Interviewer: Which surface of the target does this binder cover?

Designer: A stretch running from the target's N-terminus, across loops rich in acidic residues, to a largely hydrophobic patch formed by short helices. The target is a DUF2442 domain-containing protein from Bacillota, possibly just one domain of it, and the binder is a 94-residue minibinder.

Interviewer: The target sequence is: MTGDIVRAQPLEDTILEIEYENGEVRVVNITPFLKGSLFEPLKNDSFFRKVFVNEETGTITWPNGADLCPDVLYMHSVPVSYTQKTGRVHRSSSKTGRVQP

The starting binder is: SKLSKAQRRFLRRLMARLKKGRPMAAPEYEEHRLGNVKILVAKGTNEILDVKAKTREDALLAAKIISKVLKKKGFSDEDIQEFIDEMFEYVKSQ

Co-folded model of the target and the binder:
Amino acid sequence: MTGDIVRAQPLEDTILEIEYENGEVRVVNITPFLKGSLFEPLKNDSFFRKVFVNEETGTITWPNGADLCPDVLYMHSVPVSYTQKTGRVHRSSSKTGRVQP
Amino acid sequence: SKLSKAQRRFLRRLMARLKKGRPMAAPEYEEHRLGNVKILVAKGTNEILDVKAKTREDALLAAKIISKVLKKKGFSDEDIQEFIDEMFEYVKSQ
Repeated sequence: MTGDIVRAQPLEDTILEIEYENGEVRVVNITPFLKGSLFEPLKNDSFFRKVFVNEETGTITWPNGADLCPDVLYMHSVPVSYTQKTGRVHRSSSKTGRVQP
Repeated sequence: SKLSKAQRRFLRRLMARLKKGRPMAAPEYEEHRLGNVKILVAKGTNEILDVKAKTREDALLAAKIISKVLKKKGFSDEDIQEFIDEMFEYVKSQ
């Protein structure tokens, strides 16, 4: 059981960078989550980018009430440090345009 | 009642599902039905994504499913009973 999400940053497509309260940073593609009418608006990039952290629940949510659970997101995510596991030289492809918090 | 912060948040999210009826999503889930009660549980994590229990009878049926899920997630019997009691108090107040 993970801790709370404390930060969410929309990336390209339906990809999110999320930070957990223990300092872990994960990347997750939420396309498989987008089922049903409540989640359909997230396919629109401008609406997707309105994601925010609900500090009372430790979840991420959108203005229409769509909500995603920290544990489920973690299970389907990969660590940001994954590129560090495969070697520092692979970071060169991501160095050119990414501002990380 | 020695709940971790994560366990408290899980129970708070679960109570919010009961009160506001706002489902969460997961790529894969299982549906559990008893009578008029339907509970969606995420595969792997056992997160409770959706629960509808508006009457006292529905709350009793929901409590059976919820208790089993909470046991799988490592909650003690004491903490499970406290949550179930809170759920029934909420339903009574409606």

How is each step judged?

Designer: All structures and outcomes here come from computation, with no experiment behind them. Each step makes one or two swaps in the parent, the best binder so far, and is compared with it.

Interviewer: Can alanine 42 to leucine be regarded as beneficial for engaging the target?

Designer: No, it is predicted to be detrimental, so the parent stays. Ala42, on the binder's second strand, only grazes the target's Val72. With leucine, the binder cannot be placed reliably. There may be too little room for the larger side chain, though that is an inference.

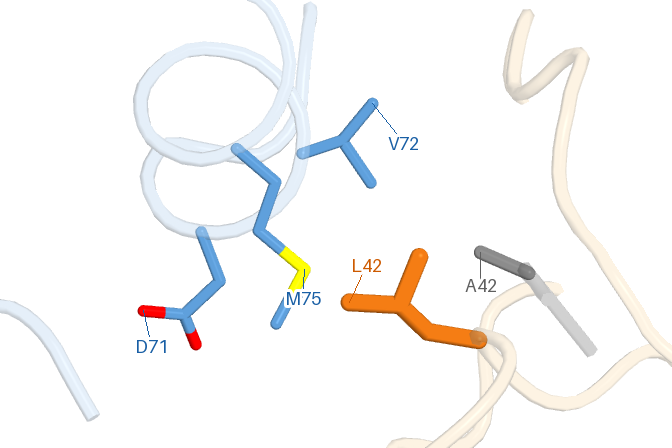
Alanine 42 to leucine, with the old side chain in gray, the new one in orange, and target Asp71, Val72 and Met75 in blue. The close-ups each come from a single predicted structure, whose polar contacts are dashed; the text counts only contacts that most of the models share.

Interviewer: How would you characterise the impact of threonine 45 to phenylalanine on the bound state?

Designer: The modelled bound state is essentially unaltered, and threonine stays. Both side chains at this loop position rest against target Asp71, Val72 and Met75, so the ring finds no new partner. Elsewhere, binder Pro27 picks up target Val72, while binder Arg9 loses a hydrogen bond to the backbone of target Glu56.

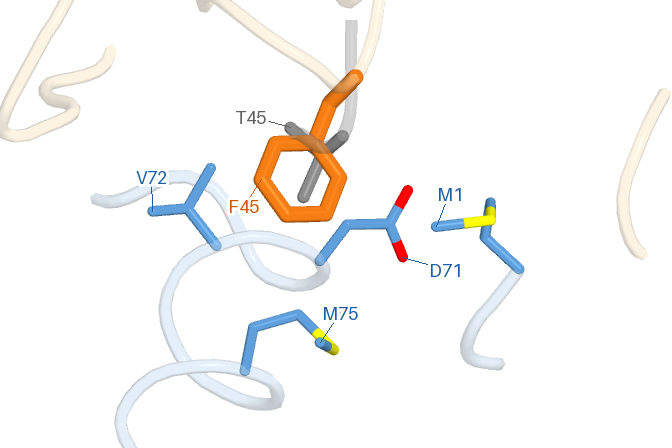
Threonine 45 to phenylalanine, with target Met1, Asp71, Val72 and Met75.

Interviewer: Does glutamate 47 to isoleucine strengthen binding?

Designer: No, predicted binding gets weaker, and the swap is dropped. Glu47, in a binder loop, lies against target Cys69 and close to the negative charge of target Asp71. Removing a like charge sounds helpful, yet isoleucine leaves no dependable bound arrangement. Glutamate may contribute something its contacts don't reveal.

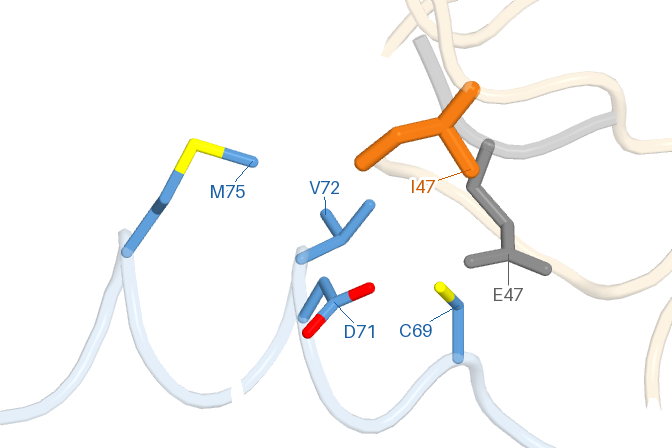
Glutamate 47 to isoleucine, with target Cys69, Asp71, Val72 and Met75.

Interviewer: What does arginine 12 to asparagine do to affinity?

Designer: It leaves predicted affinity about the same, so arginine remains. Either residue, on the binder's first helix, only brushes target Glu56, which suggests there is little to lose. Binder Arg13 gains a hydrogen bond to the backbone of target Thr57, without evident benefit.

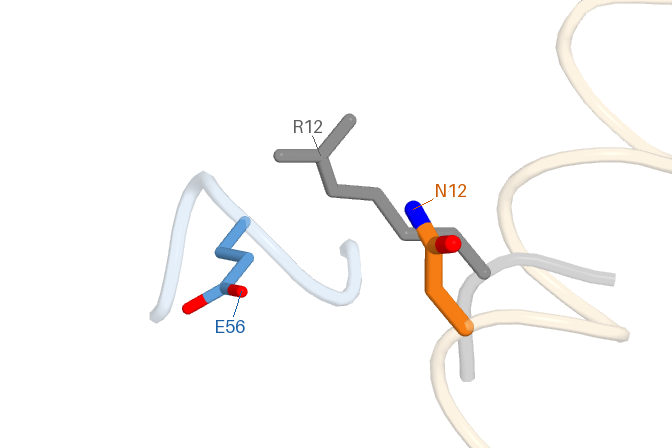
Arginine 12 to asparagine, beside target Glu56.

Interviewer: Is alanine 25 to phenylalanine, together with glutamate 47 to isoleucine, beneficial?

Designer: No, the pair is computed to be detrimental, and neither is kept. In the parent, loop residue Ala25 nestles against target Phe33 and Phe39, and its backbone hydrogen-bonds to that of target Asp67. The variant has no convincing placement. A ring might crowd that site, but Ile47 is already unfavorable alone, so Phe25 cannot be singled out.

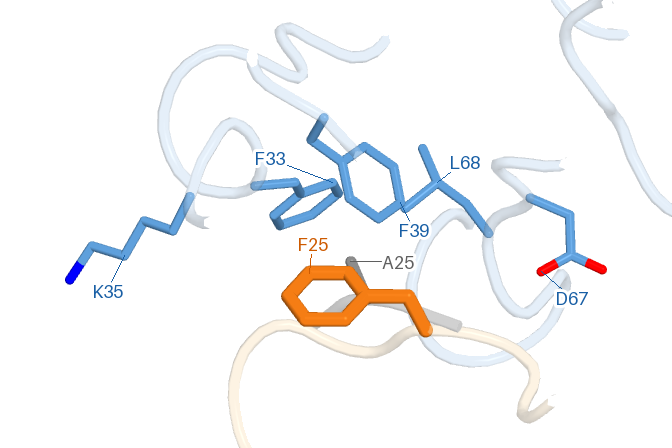
Alanine 25 to phenylalanine, with target Phe33, Lys35, Phe39, Asp67 and Leu68.

Interviewer: How does alanine 53 to isoleucine affect the bound state?

Designer: Its predicted stability is about the same, and the parent stands. This binder loop position makes no consistent contact with the target before or after, so the added hydrophobic bulk has no partner there. The salt bridge from binder Arg17 to target Asp67 disappears at no apparent cost.

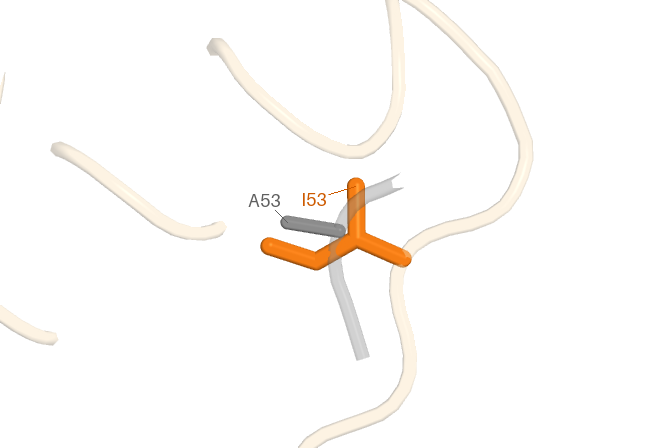
Alanine 53 to isoleucine, with no target residue near enough to be drawn.

Interviewer: Does proline 27 to tyrosine strengthen binding?

Designer: No, predicted binding gets much weaker, so proline stays. Pro27, in a binder loop, fits against target Pro32, Phe33 and His76, and its backbone hydrogen-bonds to target Lys35. With tyrosine, no trustworthy complex emerges. Proline's compact ring plausibly both suits this aromatic patch and holds the loop in shape.

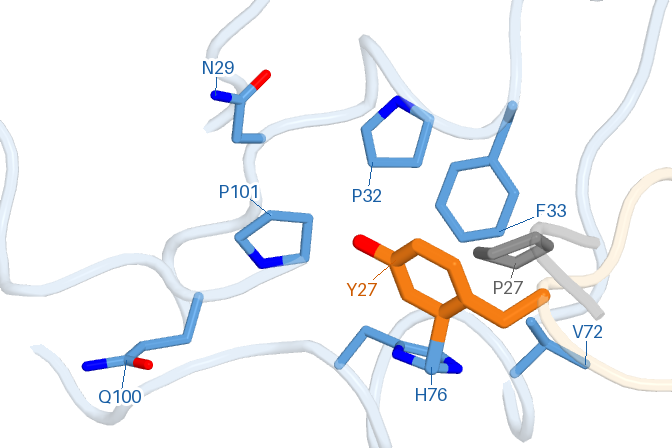
Proline 27 to tyrosine, with target residues including Pro32, Phe33, Val72 and His76.

Interviewer: What does threonine 45 to leucine do to affinity?

Designer: It reduces predicted affinity and is set aside. Binder Thr45 sits against target Asp71, Val72 and Met75, whereas leucine leaves the binder's position uncertain. Since the larger, hydrophobic phenylalanine is tolerated here, neither size nor loss of the hydroxyl explains this by itself.

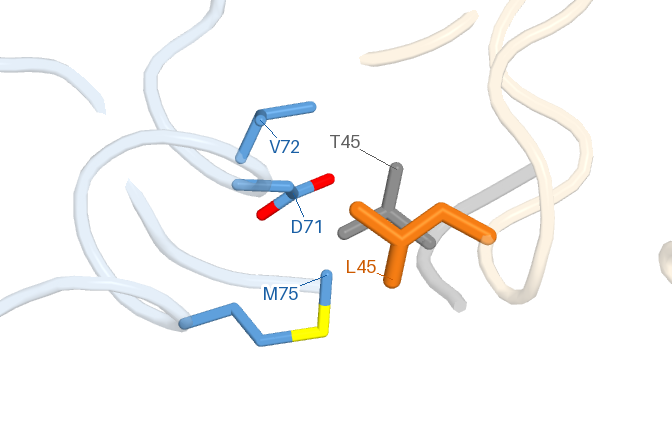
Threonine 45 to leucine, with target Asp71, Val72 and Met75.

Interviewer: Can alanine 25 to threonine be regarded as beneficial?

Designer: Yes, it is predicted to be beneficial, and this becomes the parent. Binder Thr25 keeps alanine's contact with target Phe39, adds one with Lys35, and hydrogen-bonds to the backbone of Phe33. It gives up the packing against target Phe33 and the backbone bond to Asp67, while the backbone of binder Ala26 gains a hydrogen bond to target Lys35. A small side chain with a hydroxyl seems to suit a spot where polar backbone lies beside aromatic rings.

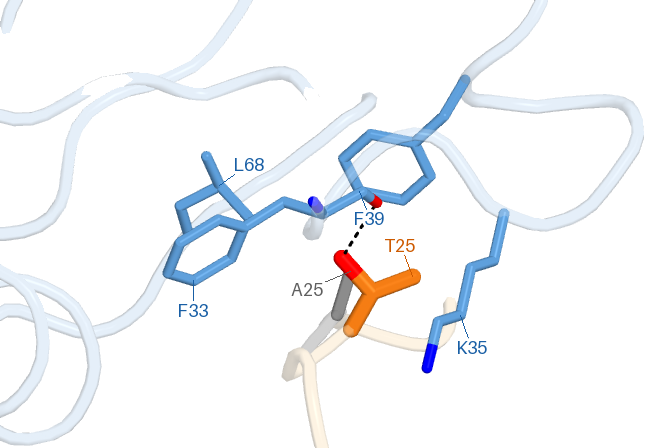
Alanine 25 to threonine, with target Phe33, Lys35, Phe39 and Leu68.

Interviewer: What is the impact of glutamine 7 to leucine on the bound state?

Designer: The modelled bound state is strongly destabilised, so glutamine is retained. Gln7, on the binder's first helix, only skims target Met1, yet the leucine variant cannot be positioned with confidence. So light a contact doesn't explain so large a loss.

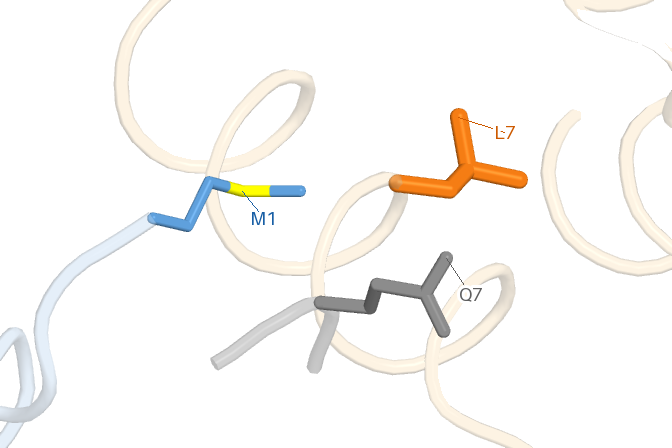
Glutamine 7 to leucine, with the variant laid onto the parent's pose beside target Met1.

Interviewer: Do methionine 24 to valine and lysine 43 to isoleucine together strengthen binding?

Designer: Yes, they strengthen predicted binding, and both loop swaps join Thr25 in the parent. Binder Met24 spreads across target Asp67, Leu68 and Cys69, while valine rests on Cys69 alone. Binder position 43 hardly reaches target Met75 as either residue. Beta-branched side chains might stiffen these loops, but the contacts don't account for the gain, and neither swap can take the credit alone.

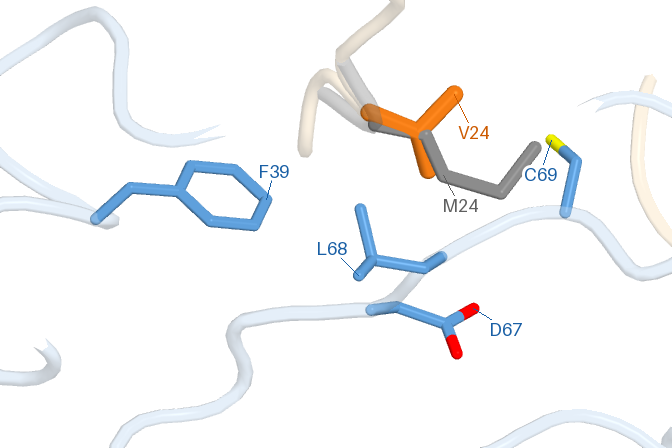
Methionine 24 to valine, with target Phe39, Asp67, Leu68 and Cys69.

Interviewer: What do arginine 9 to asparagine and threonine 45 to valine do to affinity?

Designer: They reduce predicted affinity sharply, and both are dropped. Arg9, on the binder's first helix, forms a salt bridge with target Asp4 and a hydrogen bond to the backbone of Glu56. Asparagine loses both, though it touches and hydrogen-bonds to Asp4. Binder Val45 keeps threonine's partners.

Elsewhere, binder Arg13 loses its bond to the backbone of target Thr57. Binder Arg12 gains a salt bridge to target Asp4, and binder Lys5 and Ala6 settle against target Glu21 and Met1 respectively, without making up the loss. Losing arginine's reach and charge on an acidic surface is a plausible cause, but the swaps are not separated.

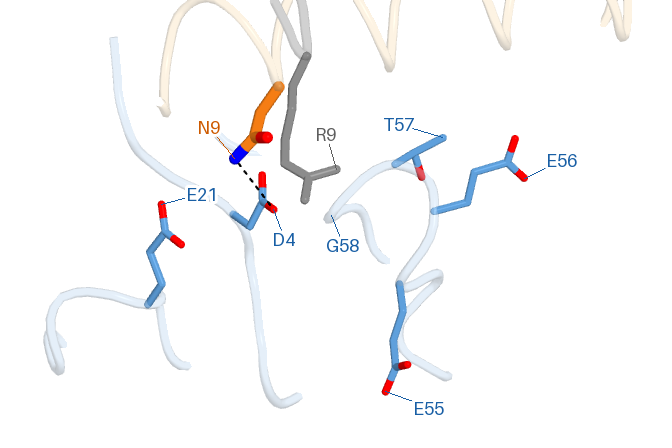
Arginine 9 to asparagine, with target residues including Asp4, Glu21, Glu56 and Thr57.

Interviewer: Is glutamate 47 to tyrosine beneficial for engaging the target?

Designer: No, it is predicted to be highly detrimental, and glutamate stays. In this parent, Glu47 lies against target Cys69 and Val72, still near Asp71. Tyrosine yields no reliable complex. As with isoleucine, a more hydrophobic side chain seems a poor substitute, despite those nonpolar neighbours.

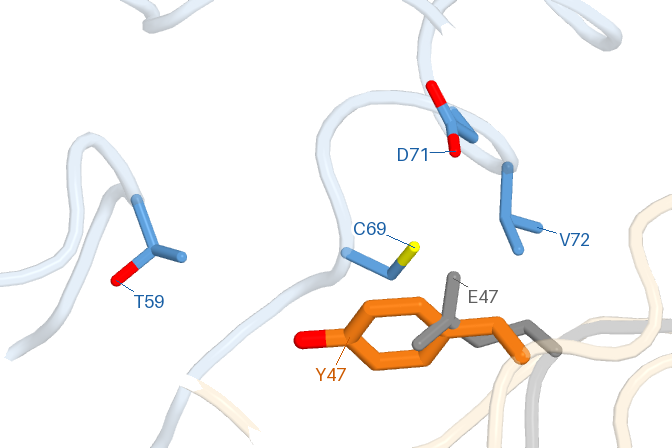
Glutamate 47 to tyrosine, with target Thr59, Cys69, Asp71 and Val72.

Interviewer: How would you characterise the effect of phenylalanine 75 to tryptophan?

Designer: The computed bound state is greatly destabilised, so the parent is unchanged. Phe75, in a binder loop, leans on target Met1, and with tryptophan the binding geometry becomes uncertain. The bigger ring may disturb the fit around that methionine, or the binder's own packing.

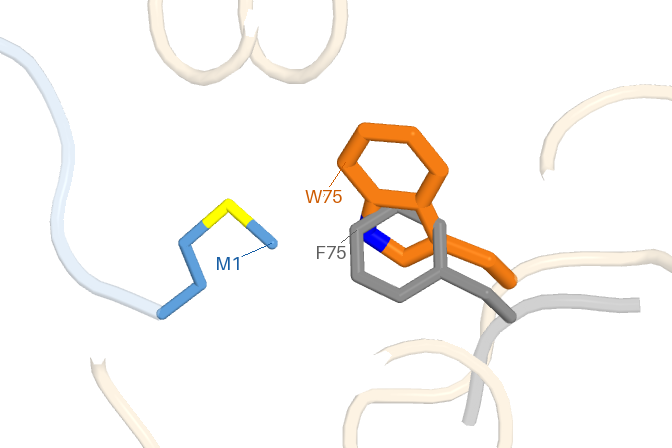
Phenylalanine 75 to tryptophan, beside target Met1.

Interviewer: Do lysine 5 to glutamate and glutamate 47 to lysine strengthen binding?

Designer: No, binding is expected to be far weaker, and neither is adopted. The variant has no credible placement. Lys5, on the binder's first helix, forms a salt bridge with target Glu21, which glutamate would tend to repel. Binder Lys47 could in principle pair with target Asp71, but it replaces the glutamate resting on target Cys69 and Val72. Either reversal, or both, could be responsible.

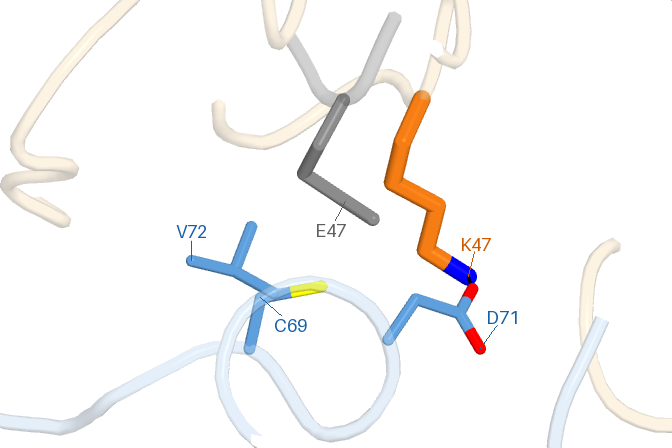
Glutamate 47 to lysine, with target Cys69, Asp71 and Val72.

Interviewer: What does arginine 13 to histidine do to affinity?

Designer: It raises predicted affinity and is carried forward. Arg13, on the binder's first helix, contacts target Thr57, Thr59 and Pro70 and hydrogen-bonds to the Thr57 backbone. Histidine gives up that bond and Pro70, stays against both threonines, and touches and hydrogen-bonds to target Asp67. Binder Arg9 now reaches target Pro70 and trades its hydrogen bond to the backbone of target Glu56 for one to that of Thr2. The compact polar ring may fit better while leaving room for Arg9.

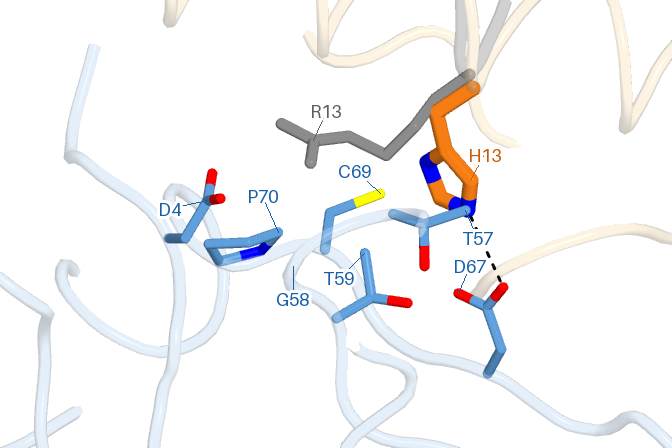
Arginine 13 to histidine, with target residues including Thr57, Thr59, Asp67 and Pro70.

Interviewer: Which design comes out best overall?

Designer: The one combining arginine 13 to histidine, methionine 24 to valine, alanine 25 to threonine and lysine 43 to isoleucine. It is predicted to bind far better than the start, with a confidently modelled interface.

Its sequence is: SKLSKAQRRFLRHLMARLKKGRPVTAPEYEEHRLGNVKILVAIGTNEILDVKAKTREDALLAAKIISKVLKKKGFSDEDIQEFIDEMFEYVKSQ

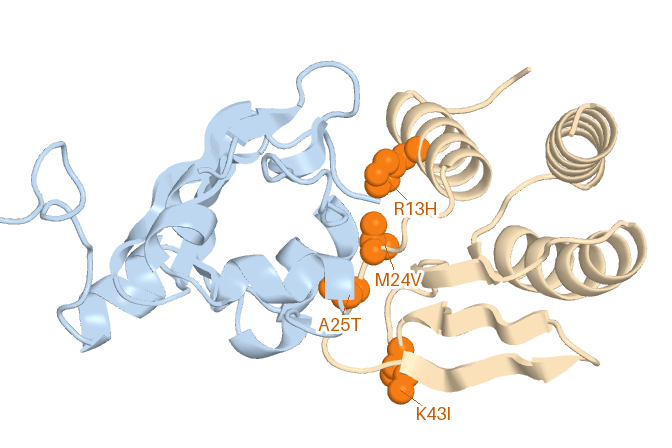
The whole final complex, with the target in pale blue, the binder in pale orange, and side chains that differ from the start as orange spheres.

Interviewer: So what does this target want from a binder?

Designer: On the acidic side, the predictions favor keeping binder Lys5 opposite target Glu21 and binder Arg9 opposite target Asp4 and Asp71, although each is changed only as part of a pair. At binder position 13, they prefer histidine, which hydrogen-bonds to target Asp67. Around target Met1, they favor keeping binder Gln7 and Phe75, alongside the untested Phe10 and Lys73.

On the aromatic patch, they favor compact binder residues: threonine at 25 to bond with the target backbone, and proline at 27 against target Pro32, Phe33 and His76. Binder Val24 and Ile43 are supported only together. Near target Cys69 and Val72, binder Glu47 is preferred despite the nearby like charge, and nothing tried improves on binder Thr45.

They argue against leucine at binder positions 7, 42 and 45, bigger rings at 27 and 75, and hydrophobic replacements at 47. Across this surface, the predictions favor close fit and well-placed hydrogen bonds over added hydrophobic bulk.